# Side-chain edits in a minibinder against a Rudanella paleaurantiibacter DUF1273 family protein

Target sequence: MLRTIIKIMVIAFAGRRIDALDSEEVRFPLSQVPLIRQRIENKLINLNCNTLICSGACGSDLIALSVARSLDIKRELLLPYSVEIFRRESVTDRPGNWGELFDQIVQELTLNKSITILNFDERDPQTYFKTNEKLVEKAIIISKKQSINYLHNTIGLIVWEGRSYGTNDTTNNFKKVAINQGLIIEEILTI

Starting binder, 89 residues: MSREEEIEEIKEEIDELYELAEAEGDRELMRFLLRVKMAFLFFPEELLDLAKRIAEAYREYKRTGDKEGFIEALEEVGEEYDEFIESLQ

Backbone model:
């Protein structure tokens, strides 16, 4: 009887990329990857998540996609532009061996038709903000198919150090978009 | 064999074990192997001994069929993995 009242959650996801080698600010050090993976895993289980919608950047996104696979959670990958350009610009430009993981995840999600190329312009400074809007929009669409009370079952999950660093903070923008759309906000700190 | 070749061989054996776990529907083993695989991708030197013990336990299991011994070995490795995670906090 108790299990029939447990809500099943749809998660729109965003978070920090791994810190660049020359970064003056510590936001997500590479050394924290195994710990953050564990924290994401625990959070997805505790929220009773059945669907994760995110992009594919190194760090938080790829960790979350790997965790979702291990938990048999449905994954929806949204890329702002072509796989090849995204890999260069957002996956392999930071420390770590993220390219191999990205390639495996893209192959898996292509085979099961769970990848969407949004065809935004990579030179448009608004590209990643537009991507955030699509992540939240897709989570709401999926959640509406599952529940009349879809906003109570739709979560914006954010992995970051908890501090905004200015006007081009894509993770903070995701949080604002999710709040404006009425999503429940959950956070995991990287430090 | 070079260190890099040793690491790659261990990754291949872990991937083979993952496929076995998937075929048998052993979801807990699948989750554990993916945790180790990701951690080993980024910390191969720090986790080499742990990853080797998984591979060695799997080889022994293939040779003998001793499933209880295999499970016990993996549970011990799992406790060591948890200690590694706590050391990062």
């Amino acid at each position: 009887m108790l299990r029939t009242i447990i809500k099943i959650m749809v998660i729109a996801f965003a978070g920090r990329r791994i810190d660049a080698l020359d970064s003056e600010e510590v936001r997500f050090p590479l050394s924290q990857v195994p710990l953050i993976r564990q924290r994401i895993e625990n959070k997805l289980i505790n929220l009773n998540c059945n669907t994760l919608i995110c992009s594919g950047a190194c760090g938080s996104d790829l960790i979350a996609l790997s965790v979702a696979r291990s938990l048999d959670i449905k994954r929806e990958l949204l890329l702002p532009y072509s796989v090849e350009i995204f890999r260069r610009e957002s996956v392999t430009d930071r420390p770590g061996n993220w390219g191999e993981l990205f390639d495996q995840i893209v192959q898996e999600l292509t085979l099961n038709k769970s990848i969407t190329i949004l065809n935004f312009d990579e030179r448009d400074p608004q590209t990643y903000f537009k991507t955030n809007e699509k992540l939240v929009e897709k989570a709401i669409i999926i959640s509406k198919k599952q529940s009349i009370n879809y906003l109570h079952n739709t979560i914006g999950l954010i992995v970051w150090e908890g501090r905004s660093y200015g006007t081009n903070d894509t993770t903070n923008n995701f949080k604002k978009v999710a709040i404006n759309q009425g999503l429940i906000i959950e956070e995991i700190l990287t430090i | 064999m070079s260190r890099e070749e040793e690491i790659e061989e261990i990754k291949e054996e872990i991937d083979e074990l993952y496929e076995l776990a998937e075929a048998e529907g052993d979801r807990e083993l699948m989750r554990f192997l993916l945790r180790v695989k990701m951690a080993f991708l980024f910390f191969p030197e720090e986790l080499l001994d742990l990853a080797k013990r998984i591979a060695e336990a799997y080889r022994e299991y293939k040779r003998t069929g001793d499933k209880e011994g295999f499970i016990e070995a993996l549970e011990e490795v799992g406790e060591e993995y948890d200690e590694f995670i706590e050391s990062l906090q």

The target site is mostly helical, with a nonpolar patch (L30, V33, P34, L35, W98), charged neighbors (R37, E41) and flanking stretches around S70 and N97. The binder faces it mainly with helix 2, the following loop and helix 4. All structures and effects on binding are computed, not measured. Each mutant is built from and compared with the incumbent, the best design so far.

## 1. K37Y

Binder K37, in helix 2, only grazes target Q104. The mutant ranks far lower and has no reliable pose. So slight a contact hardly explains this, though a bulky ring may fit poorly where a flexible, charged chain lay.

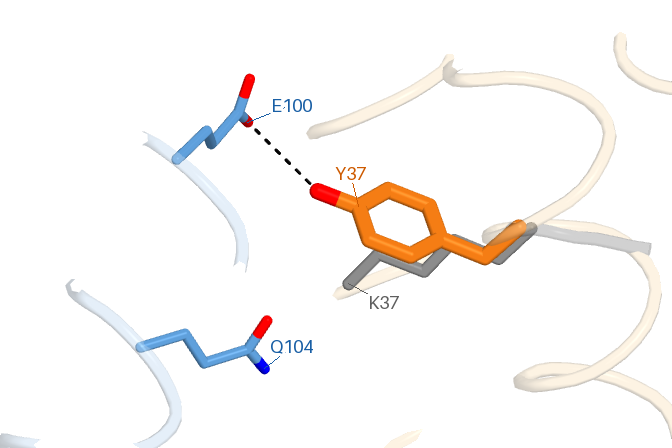
K37Y near target E100 and Q104, with the old side chain gray, the new orange and target residues blue. Each close-up shows one of several predicted models, with close polar atoms joined by dashes; the text follows the consensus of the predictions, so the two can differ.

## 2. K37E, L41V

Binder K37 reverses charge, and L41, a helix 2 residue resting on target N97, becomes β-branched. The pair ranks far lower, with no dependable placement. Glutamate could repel nearby target E100, and valine suits helices poorly, but their effects cannot be separated.

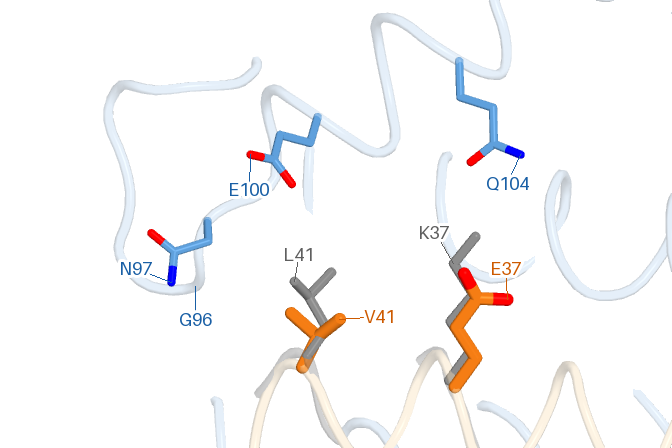
L41V and K37E with target G96, N97, E100 and Q104.

## 3. L34M

Binder L34, midway along helix 2, lies against target S70. Methionine ranks lower, and its pose is uncertain. Both side chains are nonpolar, and the contacts leave the decline unexplained.

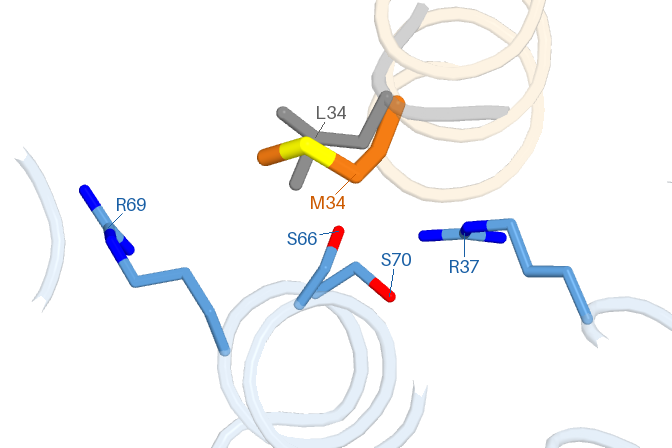
L34M with target R37, S66, R69 and S70.

## 4. L41F, Y81K

Binder L41 touches target N97, while Y81 in helix 4 has no lasting target contact. This mutant ranks far lower, without a trustworthy pose. The new ring may crowd the target loop, or losing tyrosine may loosen the binder's own packing.

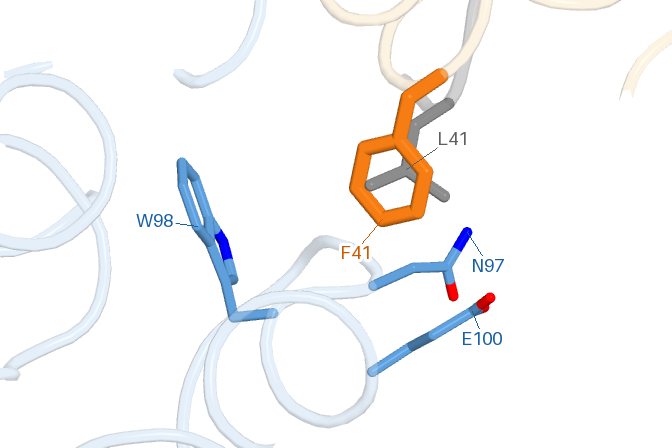
L41F, overlaid on the earlier design's pose, with target N97, W98 and E100.

## 5. L34F, A39S, I85L

Binder L34 meets target S70, while A39 (helix 2) and I85 (helix 4) both lean on target P34. The ranking falls far lower, and the placement is unresolved. Added bulk, a new hydroxyl or altered branching could each disturb the fit.

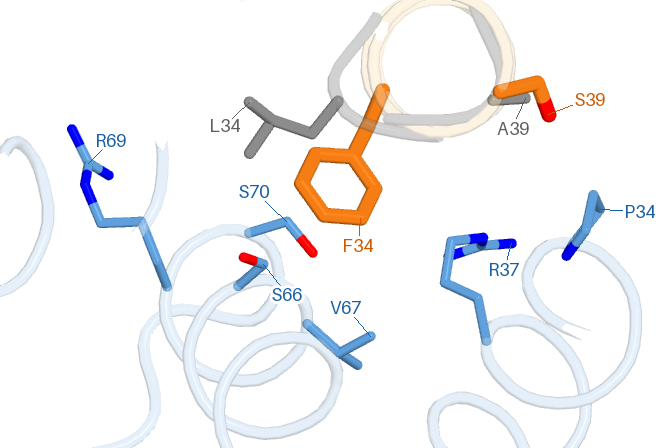
L34F and A39S with target P34, R37, S66, R69 and S70.

## 6. R31T, A39M, L41S

In binder helix 2, R31 hydrogen-bonds to the backbone of target S70 and lies along L71. Binder A39 and L41 touch target P34 and N97, respectively. Together the edits rank far lower, with no firm pose. Threonine probably lacks arginine's reach, though the other edits may matter as much.

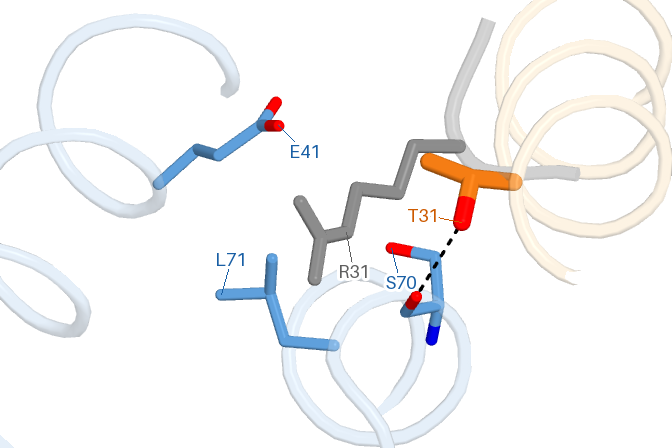
R31T with target E41, S70 and L71.

## 7. Y18F, L34K, F42L

Binder Y18, in helix 1, hydrogen-bonds to target R69, and binder L34 touches target S70. The binder's loop residue F42 nestles among target L30, V33, G96 and W98. The combination ranks far lower and cannot be placed reliably. Losing the hydroxyl or shrinking the nonpolar anchor could contribute, but no edit is isolated.

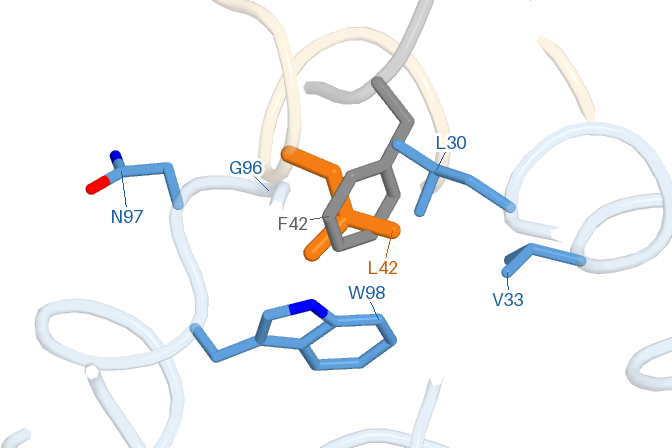
F42L with target L30, V33, G96, N97 and W98.

## 8. M38Y, F42Y, L88N

Binder M38, in helix 2, contacts target V33, R37 and I63, near the patch filled by binder F42. In helix 4, binder L88 covers target P34 and L35. A far lower ranking follows, with the pose undetermined. Every edit brings a polar group to a largely nonpolar surface, plausibly making burial costly.

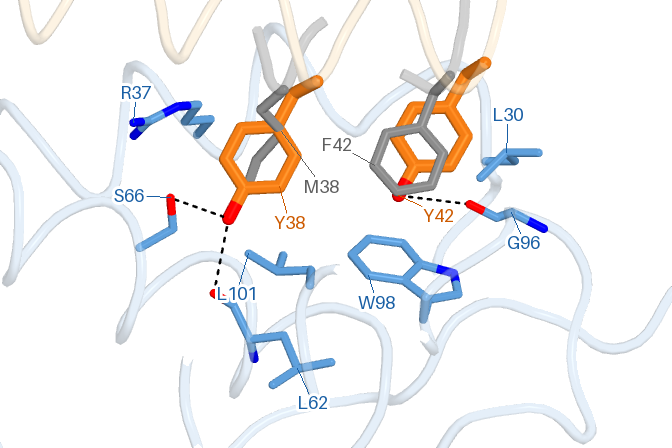
M38Y and F42Y with target L30, R37, S66, G96 and W98.

## 9. R31K, M38R, L41F

Binder R31, M38 and L41 lie against target S70, R37 and N97, respectively. The mutant ranks far lower and yields no credible pose. Arginine beside target R37 may be repelled, although the other edits cloud that inference.

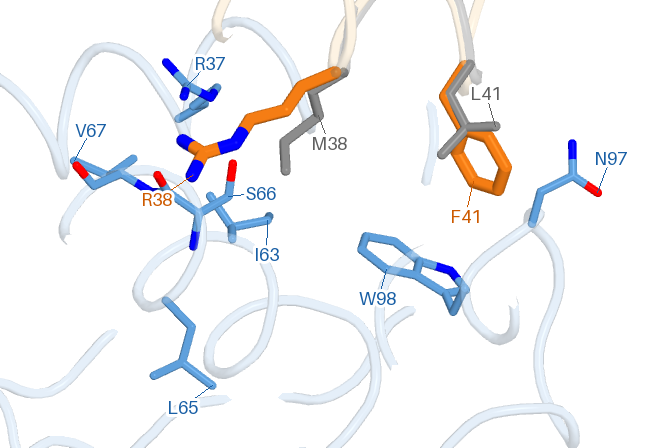
M38R and L41F, overlaid on the earlier design's pose, with target R37, I63, N97 and W98.

## 10. R27K, L34K, L41K

In binder helix 2, R27 forms a salt bridge with target D72, while L34 and L41 touch target S70 and N97. The triple ranks higher and becomes the incumbent.

Binder K27 keeps the bridge, K34 still meets target S70, and K41 hydrogen-bonds to the backbone of target N97. Binder Y18 and R31 lose their hydrogen bonds. Lysine may suit these polar edges, but no single edit earns the credit, and L34K also appears in the much poorer mutant 7.

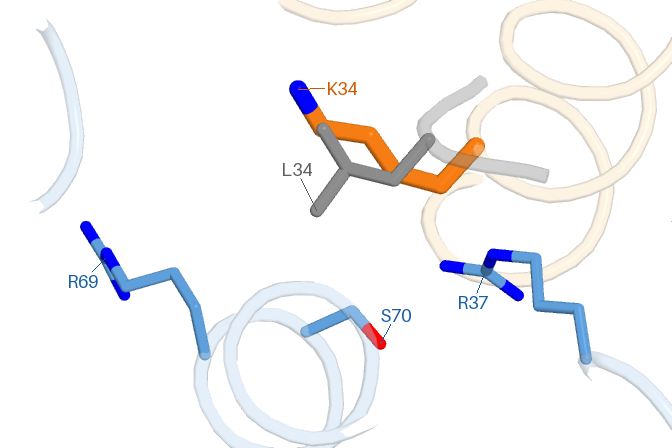
L34K with target R37, R69 and S70.

## 11. M38R, L88I

Binder M38 sits against target V33, R37 and I63. Binder L88 covers target P34 and L35, and its backbone hydrogen-bonds to Q32. This pair ranks far lower, with no settled pose. Charge near target R37 is again suspect, as is β-branching at the end of helix 4.

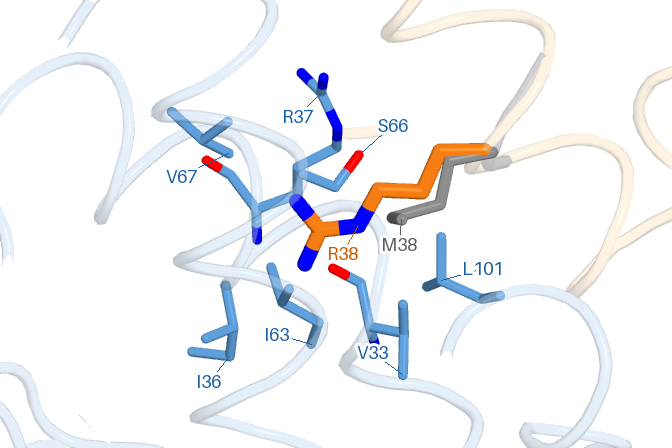
M38R, overlaid on the earlier design's pose, with target V33, R37 and I63.

## 12. L88F

Binder L88, resting on target P34 and L35, now changes alone. Phenylalanine ranks far lower and leaves the placement uncertain. Given the earlier mutants carrying asparagine and isoleucine here, leucine's shape may matter beyond its hydrophobicity.

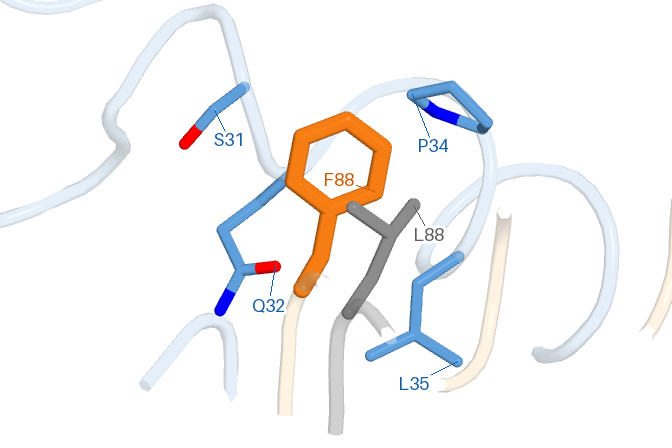
L88F with target S31, Q32, P34 and L35.

## 13. K34P, K41L

Binder K34 touches target S70, and binder K41 hydrogen-bonds to the backbone of target N97. The mutant ranks higher, so both edits are kept alongside K27.

The new proline still contacts target S70, the restored leucine has no persistent contact, and binder E22 gains a salt bridge with target R69. Proline usually strains a helix, but a bend might reposition this one usefully. Neither edit is tested alone.

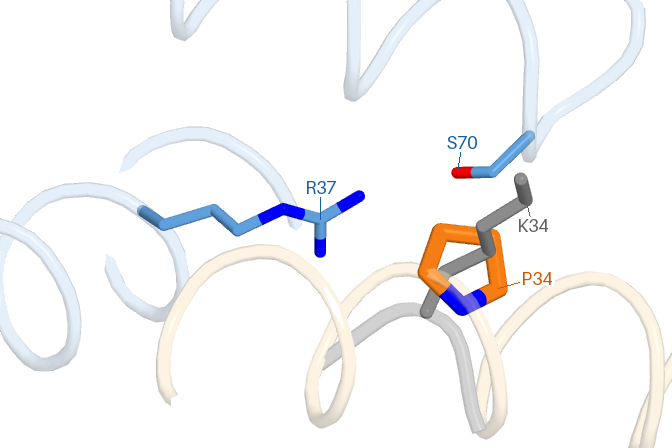
K34P with target R37 and S70.

## 14. Y18F, M38Q

Binder Y18 now only brushes target R69 and S70, while M38 retains its contacts with target V33, R37 and I63. The result ranks far lower.

Binder F18 lies against target R69. Binder Q38 touches target V33 and hydrogen-bonds to R37, but no longer meets I63. Binder P34 and F84 lose their packing, while E8 approaches the like-charged target E100. New polar links, including binder K11 to target E100, apparently cannot compensate. A polar amide may suit position 38 poorly, though Y18F could also contribute.

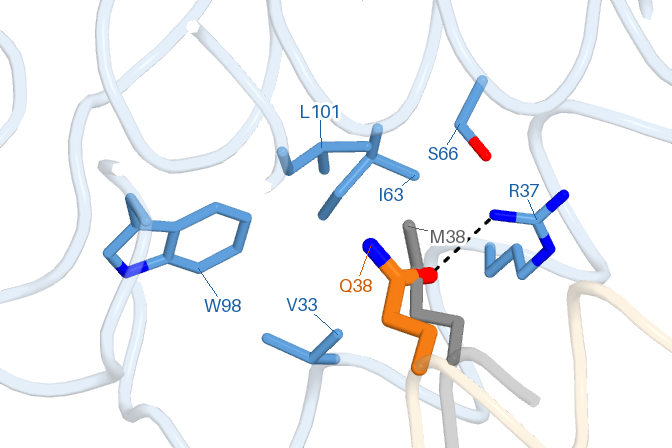
M38Q with target V33, R37, I63 and W98.

## 15. E45P

Binder E45, at the start of helix 3, makes no sustained target contact. Proline ranks higher and is kept.

It too stays clear of the target, yet binder K11 gains a salt bridge with target E100, and binder L41 forms a backbone-to-backbone hydrogen bond with target N97. Binder M38 trades target I63 for P34, while binder P34 and A39 lose their contacts. Proline fits a helix's first turn and may steady the preceding loop.

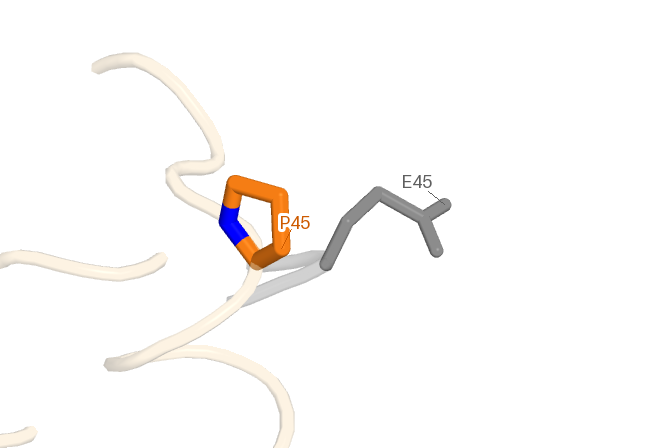
E45P, with no target residue close enough to be drawn.

## Final design and what the target favors

The best design carries R27K, L34P and E45P, ranks far higher than the start and has a confidently predicted interface.

Final sequence: MSREEEIEEIKEEIDELYELAEAEGDKELMRFLPRVKMAFLFFPPELLDLAKRIAEAYREYKRTGDKEGFIEALEEVGEEYDEFIESLQ

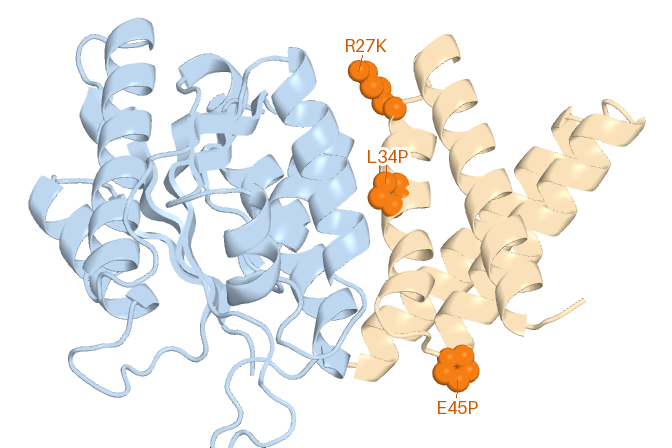
The final complex, with the target pale blue, the binder pale orange and side chains that differ from the start as orange spheres.

The predictions favor nonpolar cover for target L30, V33, P34 and L35, supplied by binder M38, F42, F84, I85 and L88. At the rim, binder K11, E22 and R35 pair with the opposite charges of target E100, R69 and E41, while binder Y18 and R31 rest on target R69 and L71. The backbone of binder F40 and L41 hydrogen-bonds to target N97. Proline is favored at binder position 45, and at 34 in combination with L41, probably for its effect on backbone shape.

The clearest edits to avoid are K37Y, L88F and, less severely, L34M. Polar or charged residues at binder position 38, and replacements for F42, also fare poorly in the predictions, though only in combined mutants.